The target is a bacterial 7,8-dihydroneopterin aldolase, an enzyme of folate biosynthesis, and the binder is a nanobody directed at a mostly helical patch on its surface.

Target sequence: MNTLRLKNMKIFAYHGVNNYEKKFGAEFQIDLEITYDNNKSFISDKLKDVINYEEVYVDVEYCVKENKYNLIEALAEEILNFIMLKYTVVETSVVRVRKPFAPIKGIFDNIEFEIAKKRSDYE

Starting nanobody: QVQLVETGGGLVQTGGSLRLSCKASGRTSTIYDIGWFRQAPGKERDFVAKIRWFGTATTYADSVKGRFTISRDNASNMVYLLMNNLKPEDTAVYYCAAKVNGESYGNPVSAFDYWGQGTQVTVSS

Structure prediction before any mutation:
Amino acid sequence: MNTLRLKNMKIFAYHGVNNYEKKFGAEFQIDLEITYDNNKSFISDKLKDVINYEEVYVDVEYCVKENKYNLIEALAEEILNFIMLKYTVVETSVVRVRKPFAPIKGIFDNIEFEIAKKRSDYE
Amino acid sequence: QVQLVETGGGLVQTGGSLRLSCKASGRTSTIYDIGWFRQAPGKERDFVAKIRWFGTATTYADSVKGRFTISRDNASNMVYLLMNNLKPEDTAVYYCAAKVNGESYGNPVSAFDYWGQGTQVTVSS
């Protein structure tokens, strides 16, 4: 079982319930962790034998930018569903969405939502 | 390479309903969105609706919200456009299109890479 992590993808988008969030946007931070079992040896040193992390990054960026969501929970779930549906070899996926400068009075770095699902959740 | 074939066009009276179908084939794993567009005589091709290929996210043009529903059947690679409460201004050739790049652009028409041949929808008074 192998793990691929795309850590702290910084993507500018317009998610949120407040008008200023929808108008001005923010830099969202995304983690993606996926596990999979590959039938082929990595010794072949061939791109076609692995999950292409450049394609995965484009997929995540597409999910974040193409639609607007009020809630980071919805954004996280849409990213996770896209990955699990497109990459059928993936056994488990974890998505974390961080929202810097959340519209909450308080002193903290950000708000983070994490969602995890496994292949059996899609059967 | 993605191929798209539309079916389901025809003549319908004002207030009626019609369901368009789009069959996608070829390298469908590269698809991000399937969209419906329409072109009335003498007009530019306009966006109608789109659906995420891997997921459930949908987007509608303001002129069709509440009347049209886009959906997808995962098992058959079919995308449907259910058009309710049809009006004469909905008369157009309807095109199915696929977006296979992940980039967002301001003009929806230029964002889509593959197009079907179109199906005529005519809404009579």
């Amino acid at each position: 079982m192998n793990t691929l992590r795309l850590k702290n993808m910084k993507i500018f988008a317009y998610h949120g319930v407040n008008n200023y969030e929808k108008k001005f946007g923010a830099e969202f931070q995304i983690d993606l962790e996926i596990t999979y079992d590959n039938n082929k040896s990595f010794i072949s040193d061939k791109l076609k034998d692995v999950i292409n992390y450049e394609e995965v990054y484009v997929d995540v960026e597409y999910c974040v930018k193409e639609n607007k969501y009020n809630l980071i929970e919805a954004l996280a779930e849409e990213i996770l569903n896209f990955i699990m549906l497109k990459y059928t070899v993936v056994e488990t996926s974890v998505v974390r969405v961080r929202k810097p400068f959340a519209p909450i009075k308080g002193i903290f770095d950000n708000i983070e939502f994490e969602i995890a699902k496994k292949r059996s959740d899609y059967e | 390479q993605v191929q798209l074939v539309e079916t389901g066009g025809g003549l319908v009276q004002t207030g009626g309903s019609l369901r368009l179908s789009c069959k996608a084939s070829g390298r469908t794993s590269t698809i991000y969105d399937i969209g419906w567009f329409r072109q009335a005589p003498g007009k530019e091709r306009d966006f109608v609706a789109k659906i995420r290929w891997f997921g459930t996210a949908t987007t509608y043009a303001d002129s069709v919200k509440g009347r049209f529903t886009i959906s997808r059947d995962n098992a058959s690679n079919m995308v449907y456009l259910l058009m309710n409460n049809l009006k004469p201004e909905d008369t157009a050739v309807y095109y199915c299109a696929a977006k296979v790049n992940g980039e967002s652009y301001g003009n929806p028409v230029s964002a889509f890479d593959y197009w079907g041949q179109g199906t005529q929808v005519t809404v009579s008074s």

The site includes the target's acidic D59, E66 and E78, aromatic Y62 and F82, and nearby L85 and K86, all in helices, along with the loop residues N67 and Y69. Numbering runs sequentially along each chain and follows no antibody scheme. All structures and binding effects here are computed, not measured. Each variant carries substitutions in the nanobody and is compared with the incumbent, the best design so far.

What does F54L do in CDR2?

Prediction: It is expected to hurt badly. Leucine meets the same target residues as phenylalanine, F82, L85 and K86, and binder K99 gains contact with target Y62. The contacts alone do not explain the loss, but a flat aromatic ring may cover this patch better than a smaller, branched chain.

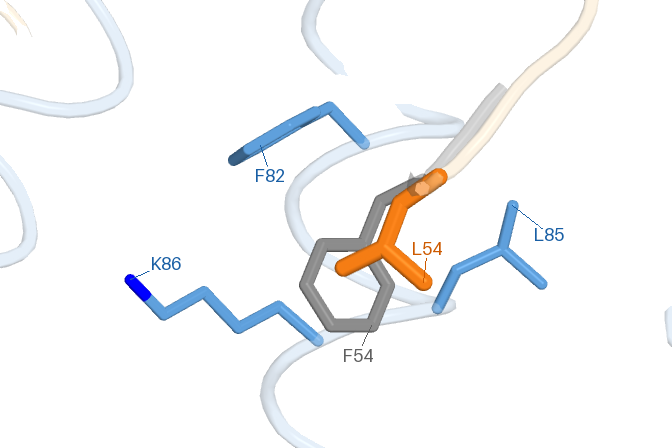
F54L beside target F82, L85 and K86, with the old side chain gray, the new one orange and the target's residues blue. Throughout, dashed lines are the polar contacts of just the one model drawn; a bond that most other predictions lack is treated as absent in the text.

How does F54Q/S104R, spanning CDR2 and CDR3, fare?

Prediction: The modelled interface deteriorates sharply, and the variant cannot be placed reliably. Polar glutamine replaces the ring lying against target F82, L85 and K86, while arginine replaces a serine that hydrogen-bonds to target E66. Either could be responsible.

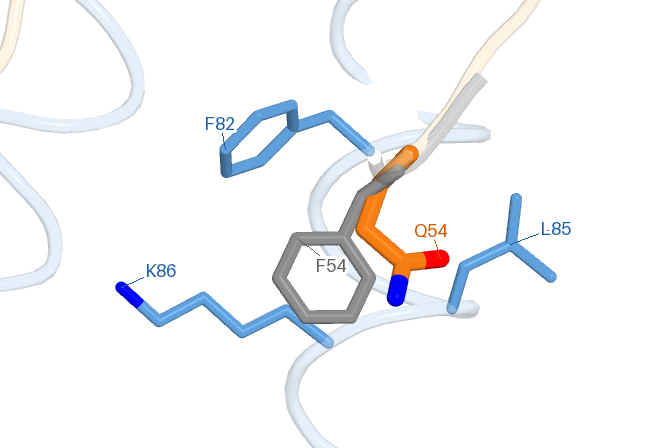
F54Q near target F82, L85 and K86, with the variant superimposed on the incumbent's pose.

What about Y32V in CDR1?

Prediction: This is predicted to be very damaging. The tyrosine rests against target D59, Y62 and F82, hydrogen-bonding to D59 and, through a backbone bond, to Y62. Valine keeps only nonpolar contact with Y62 and F82, and binder R52 loses touch with target C63. Tyrosine's reach and hydroxyl probably both matter.

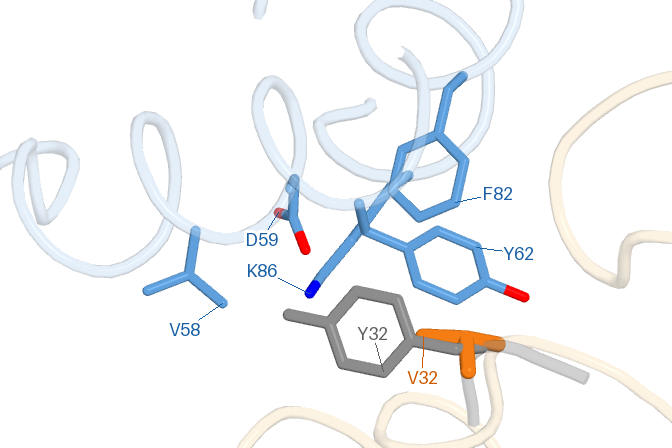
Y32V with target V58, D59, Y62, F82 and K86.

What happens with Y32V/F54I?

Prediction: The pair is predicted to destabilize the complex severely, leaving no trustworthy pose. Both aromatic rings that meet target F82 give way to smaller, branched chains. Y32V is already costly alone, so isoleucine's share is unknown.

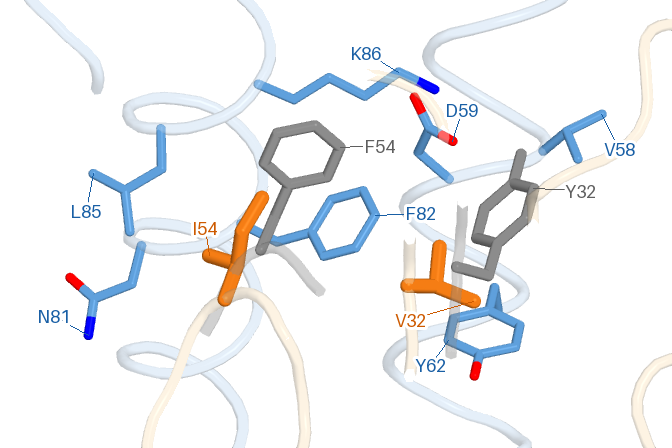
Y32V/F54I with target V58, D59, Y62, N81, F82, L85 and K86.

How does CDR1 respond to D33E?

Prediction: The substitution is expected to reduce affinity. Like aspartate, glutamate touches and hydrogen-bonds to target Y62 while sitting near the like-charged E66. Elsewhere, binder Y32 loses its backbone bond to Y62, R52 its contact with target C63, and binder T59 its bond to target N67. The longer chain may nudge its neighbours out of place.

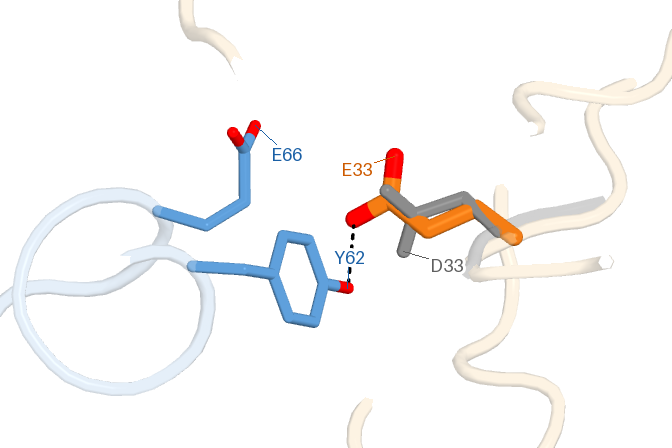
D33E next to target Y62 and E66.

What is the effect of R52W in CDR2?

Prediction: It is expected to hurt a great deal. Arginine lies along target Y62, C63 and F82, hydrogen-bonds to Y62 and N67, and forms a salt bridge with E78. Tryptophan touches all of these but keeps only the Y62 hydrogen bond. Binder Y32's backbone bond and binder T59's bond to N67 also disappear. A broad, rigid ring may fit poorly here.

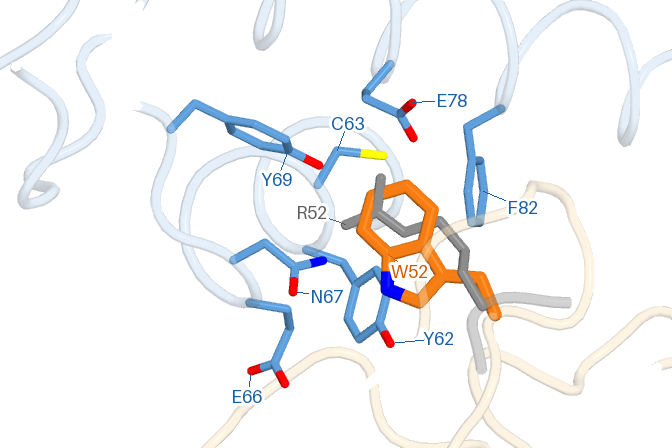
R52W among target Y62, C63, E66, N67, Y69, E78 and F82.

How does S29V/G55M, in CDR1 and CDR2, compare?

Prediction: The modelled interface deteriorates markedly. Valine gives up serine's faint contact with target K86, though binder T30 now hydrogen-bonds there. Methionine reaches target N81 and F82, where glycine only grazed L85. Meanwhile, binder R52 leaves target C63 and F82, and Y32 loses its backbone bond. The added bulk may displace existing contacts, but neither substitution is isolated.

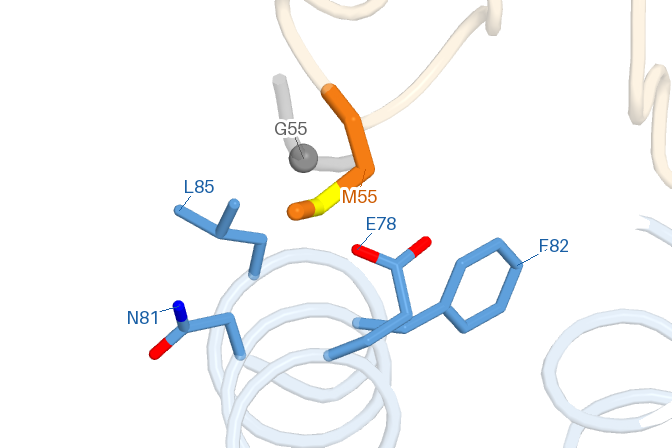
G55M near target E78, N81, F82 and L85.

What comes of F54Y/G55W?

Prediction: It is predicted to be highly damaging, and the binding arrangement becomes uncertain. A hydroxyl is added to the ring facing target F82, L85 and K86, and a large indole replaces the adjacent glycine. Crowding is plausible, as is the loss of glycine's backbone freedom, so this does not settle whether tyrosine alone would fit.

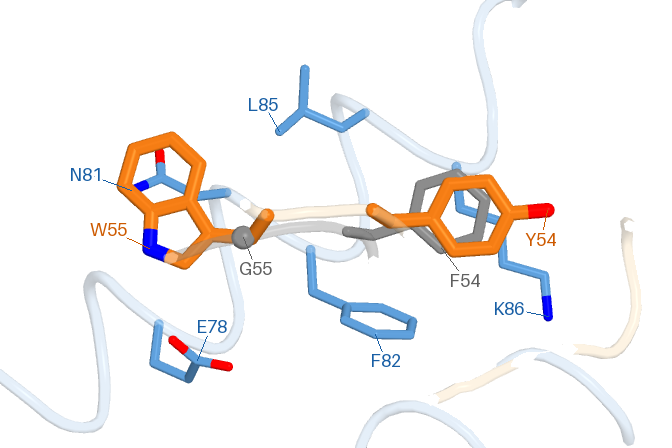
F54Y/G55W with target E78, N81, F82, L85 and K86.

What does A57H bring to CDR2?

Prediction: It is predicted to be tolerated, with no clear gain. Alanine only brushes target N67, Y69 and E78, whereas histidine sits against N67 and Y69 and hydrogen-bonds to N67. Binder K99 also reaches target Y62. However, binder T59's bond to N67, Y32's backbone bond and R52's contact with target C63 are lost, perhaps cancelling the benefit. The incumbent stays.

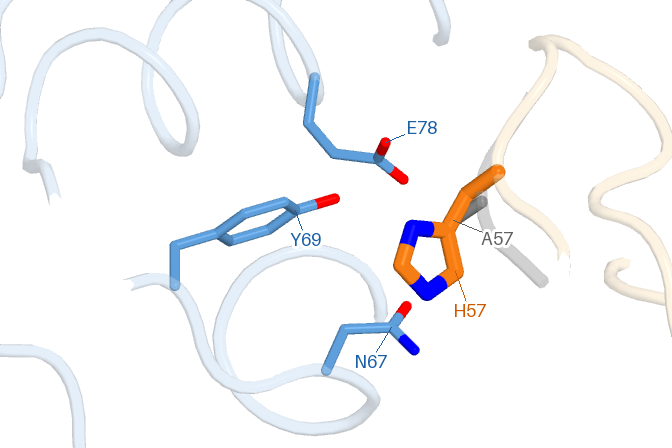
A57H facing target N67, Y69 and E78.

And R52M?

Prediction: The modelled interface improves, and this variant becomes the incumbent. Methionine lies against target Y62, C63, E78 and F82, without arginine's hydrogen bonds or salt bridge, and binder T59's bond to N67 goes too. Given the tryptophan result, a slender, flexible chain seems to matter more here than charge.

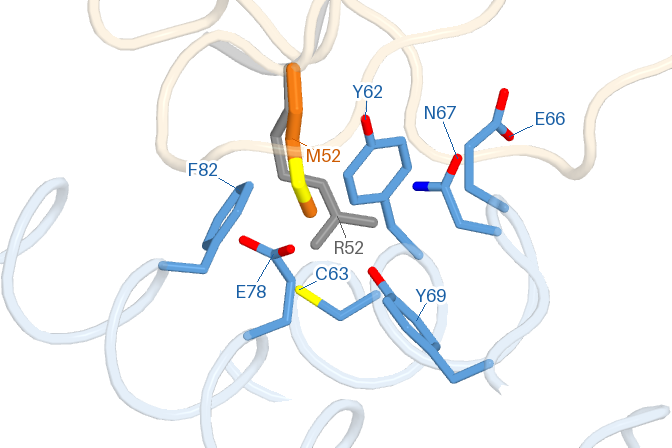
R52M among target Y62, C63, E66, N67, Y69, E78 and F82.

What does K50Y change in CDR2?

Prediction: It is expected neither to help nor to hurt, and is not kept. Lysine's salt bridge to target E66 becomes a hydrogen bond and side-chain contact from tyrosine. Binder K99 and Y105 engage target Y62, while Y32's backbone bond is lost. A neutral donor can apparently serve E66 about as well.

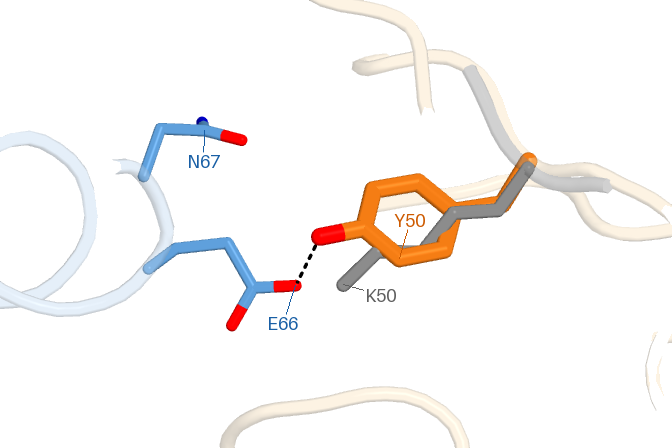
K50Y beside target E66 and N67.

How does W53F/V109P, in CDR2 and CDR3, turn out?

Prediction: The pair is expected to enhance affinity, and both substitutions join M52 in the incumbent. Neither position touches the target consistently, before or after. Binder K99 gains a hydrogen bond to target Y62, Y105 also meets that ring, and Y32's backbone bond is lost. K50Y produces the same shifts without benefit, so they are an incomplete explanation. Loop shape may be responsible, through either substitution or both.

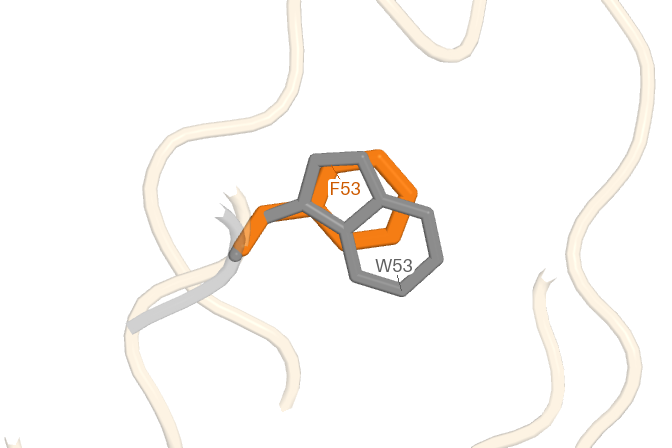
W53F, with no target residue near enough to be drawn.

What follows from S29D/S104D?

Prediction: Affinity is expected to stay about level, so the incumbent stands. In this background, binder S29 only skims target K86 and S104 only skims target Y62, and the aspartates do the same. Both positions probably lie too far out for the added charges to count.

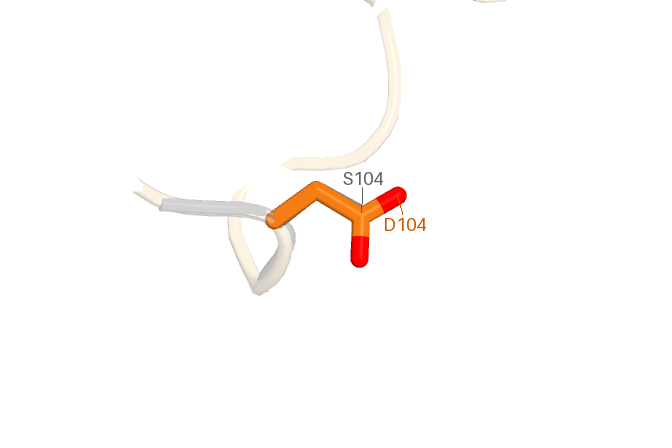
S104D, with no target residue within drawing range.

What about G102R in CDR3?

Prediction: This is predicted to destabilize the complex. Glycine lightly touches target V58 and Y62, while arginine rests against V58 and finds no salt bridge, despite the acidic site. The loop may need glycine's flexibility or small size.

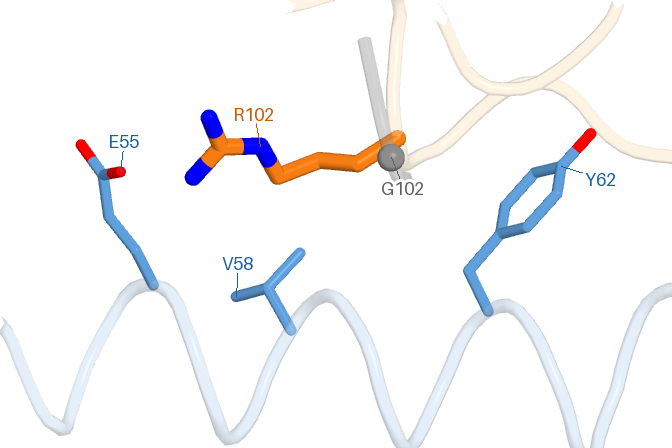
G102R near target E55, V58 and Y62.

How does CDR2 take M52R/A57P?

Prediction: The combination is predicted to be advantageous and is carried forward. The restored arginine keeps methionine's contacts with target Y62 and F82 and adds a hydrogen bond to N67, though its original E78 salt bridge does not return. Proline settles against target N67 and E78, which alanine only grazed, and may stiffen the loop. Since methionine outperforms arginine earlier, the preference may depend on the surroundings, or proline may supply the gain.

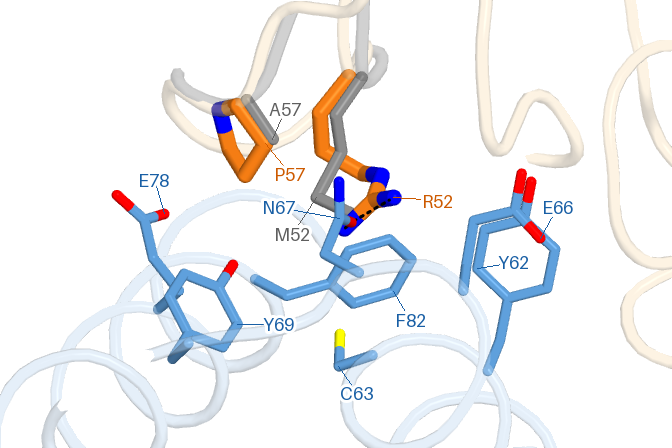
M52R/A57P among target Y62, C63, E66, N67, Y69, E78 and F82.

What results from D33N/Y105M, in CDR1 and CDR3?

Prediction: It is expected to reduce affinity drastically, and no dependable pose emerges. Asparagine removes a like charge near target E66 but alters a hydrogen-bonding partner of Y62. Methionine replaces a ring lying across target Y62, K65 and E66. The two effects cannot be separated.

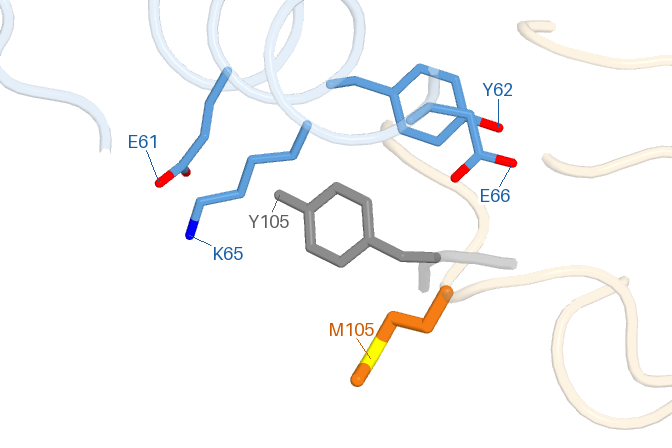
Y105M with target E61, Y62, K65 and E66, the variant overlaid on the incumbent's pose.

The best design overall carries W53F/A57P/V109P, with position 52 back to arginine. It is predicted to be far better than the start, and its interface is modelled with confidence.

Final nanobody: QVQLVETGGGLVQTGGSLRLSCKASGRTSTIYDIGWFRQAPGKERDFVAKIRFFGTPTTYADSVKGRFTISRDNASNMVYLLMNNLKPEDTAVYYCAAKVNGESYGNPPSAFDYWGQGTQVTVSS

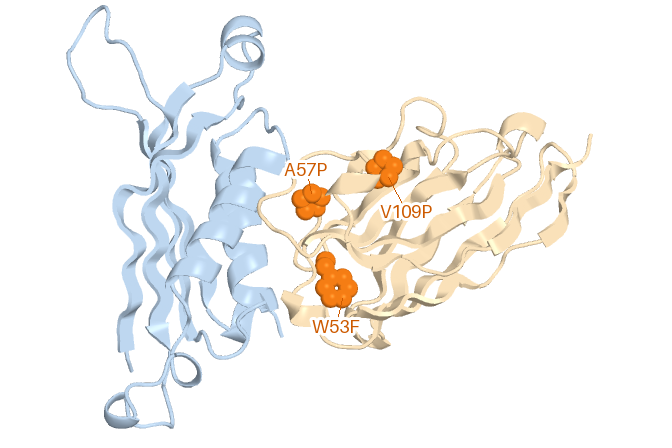
The final complex, with the target pale blue, the binder pale orange and the side chains that differ from the start as orange spheres.

What does this target want from a binder?

The predictions favor an interface built around target Y62 and F82. On the binder, they favor tyrosine at 32 to touch both rings and bond to target D59, phenylalanine at 54 to cover target F82, L85 and K86, and a short aspartate at 33 to bond to Y62. Position 52 suits a slender arginine or methionine. Target E66 is held by binder K50, K99 and a backbone bond from G106, with tyrosine tolerated at 50, while Y105 lies across target Y62, K65 and E66. Proline at 57, against target N67 and E78, belongs to one favorable pair, and the noncontacting F53 and P109 form another.

The predictions disfavor smaller aliphatic chains at binder positions 32 and 54, glutamate at 33, tryptophan at 52 and arginine at 102. Bulk at 55 and the loss of Y105 also look risky, though both are seen only alongside other substitutions.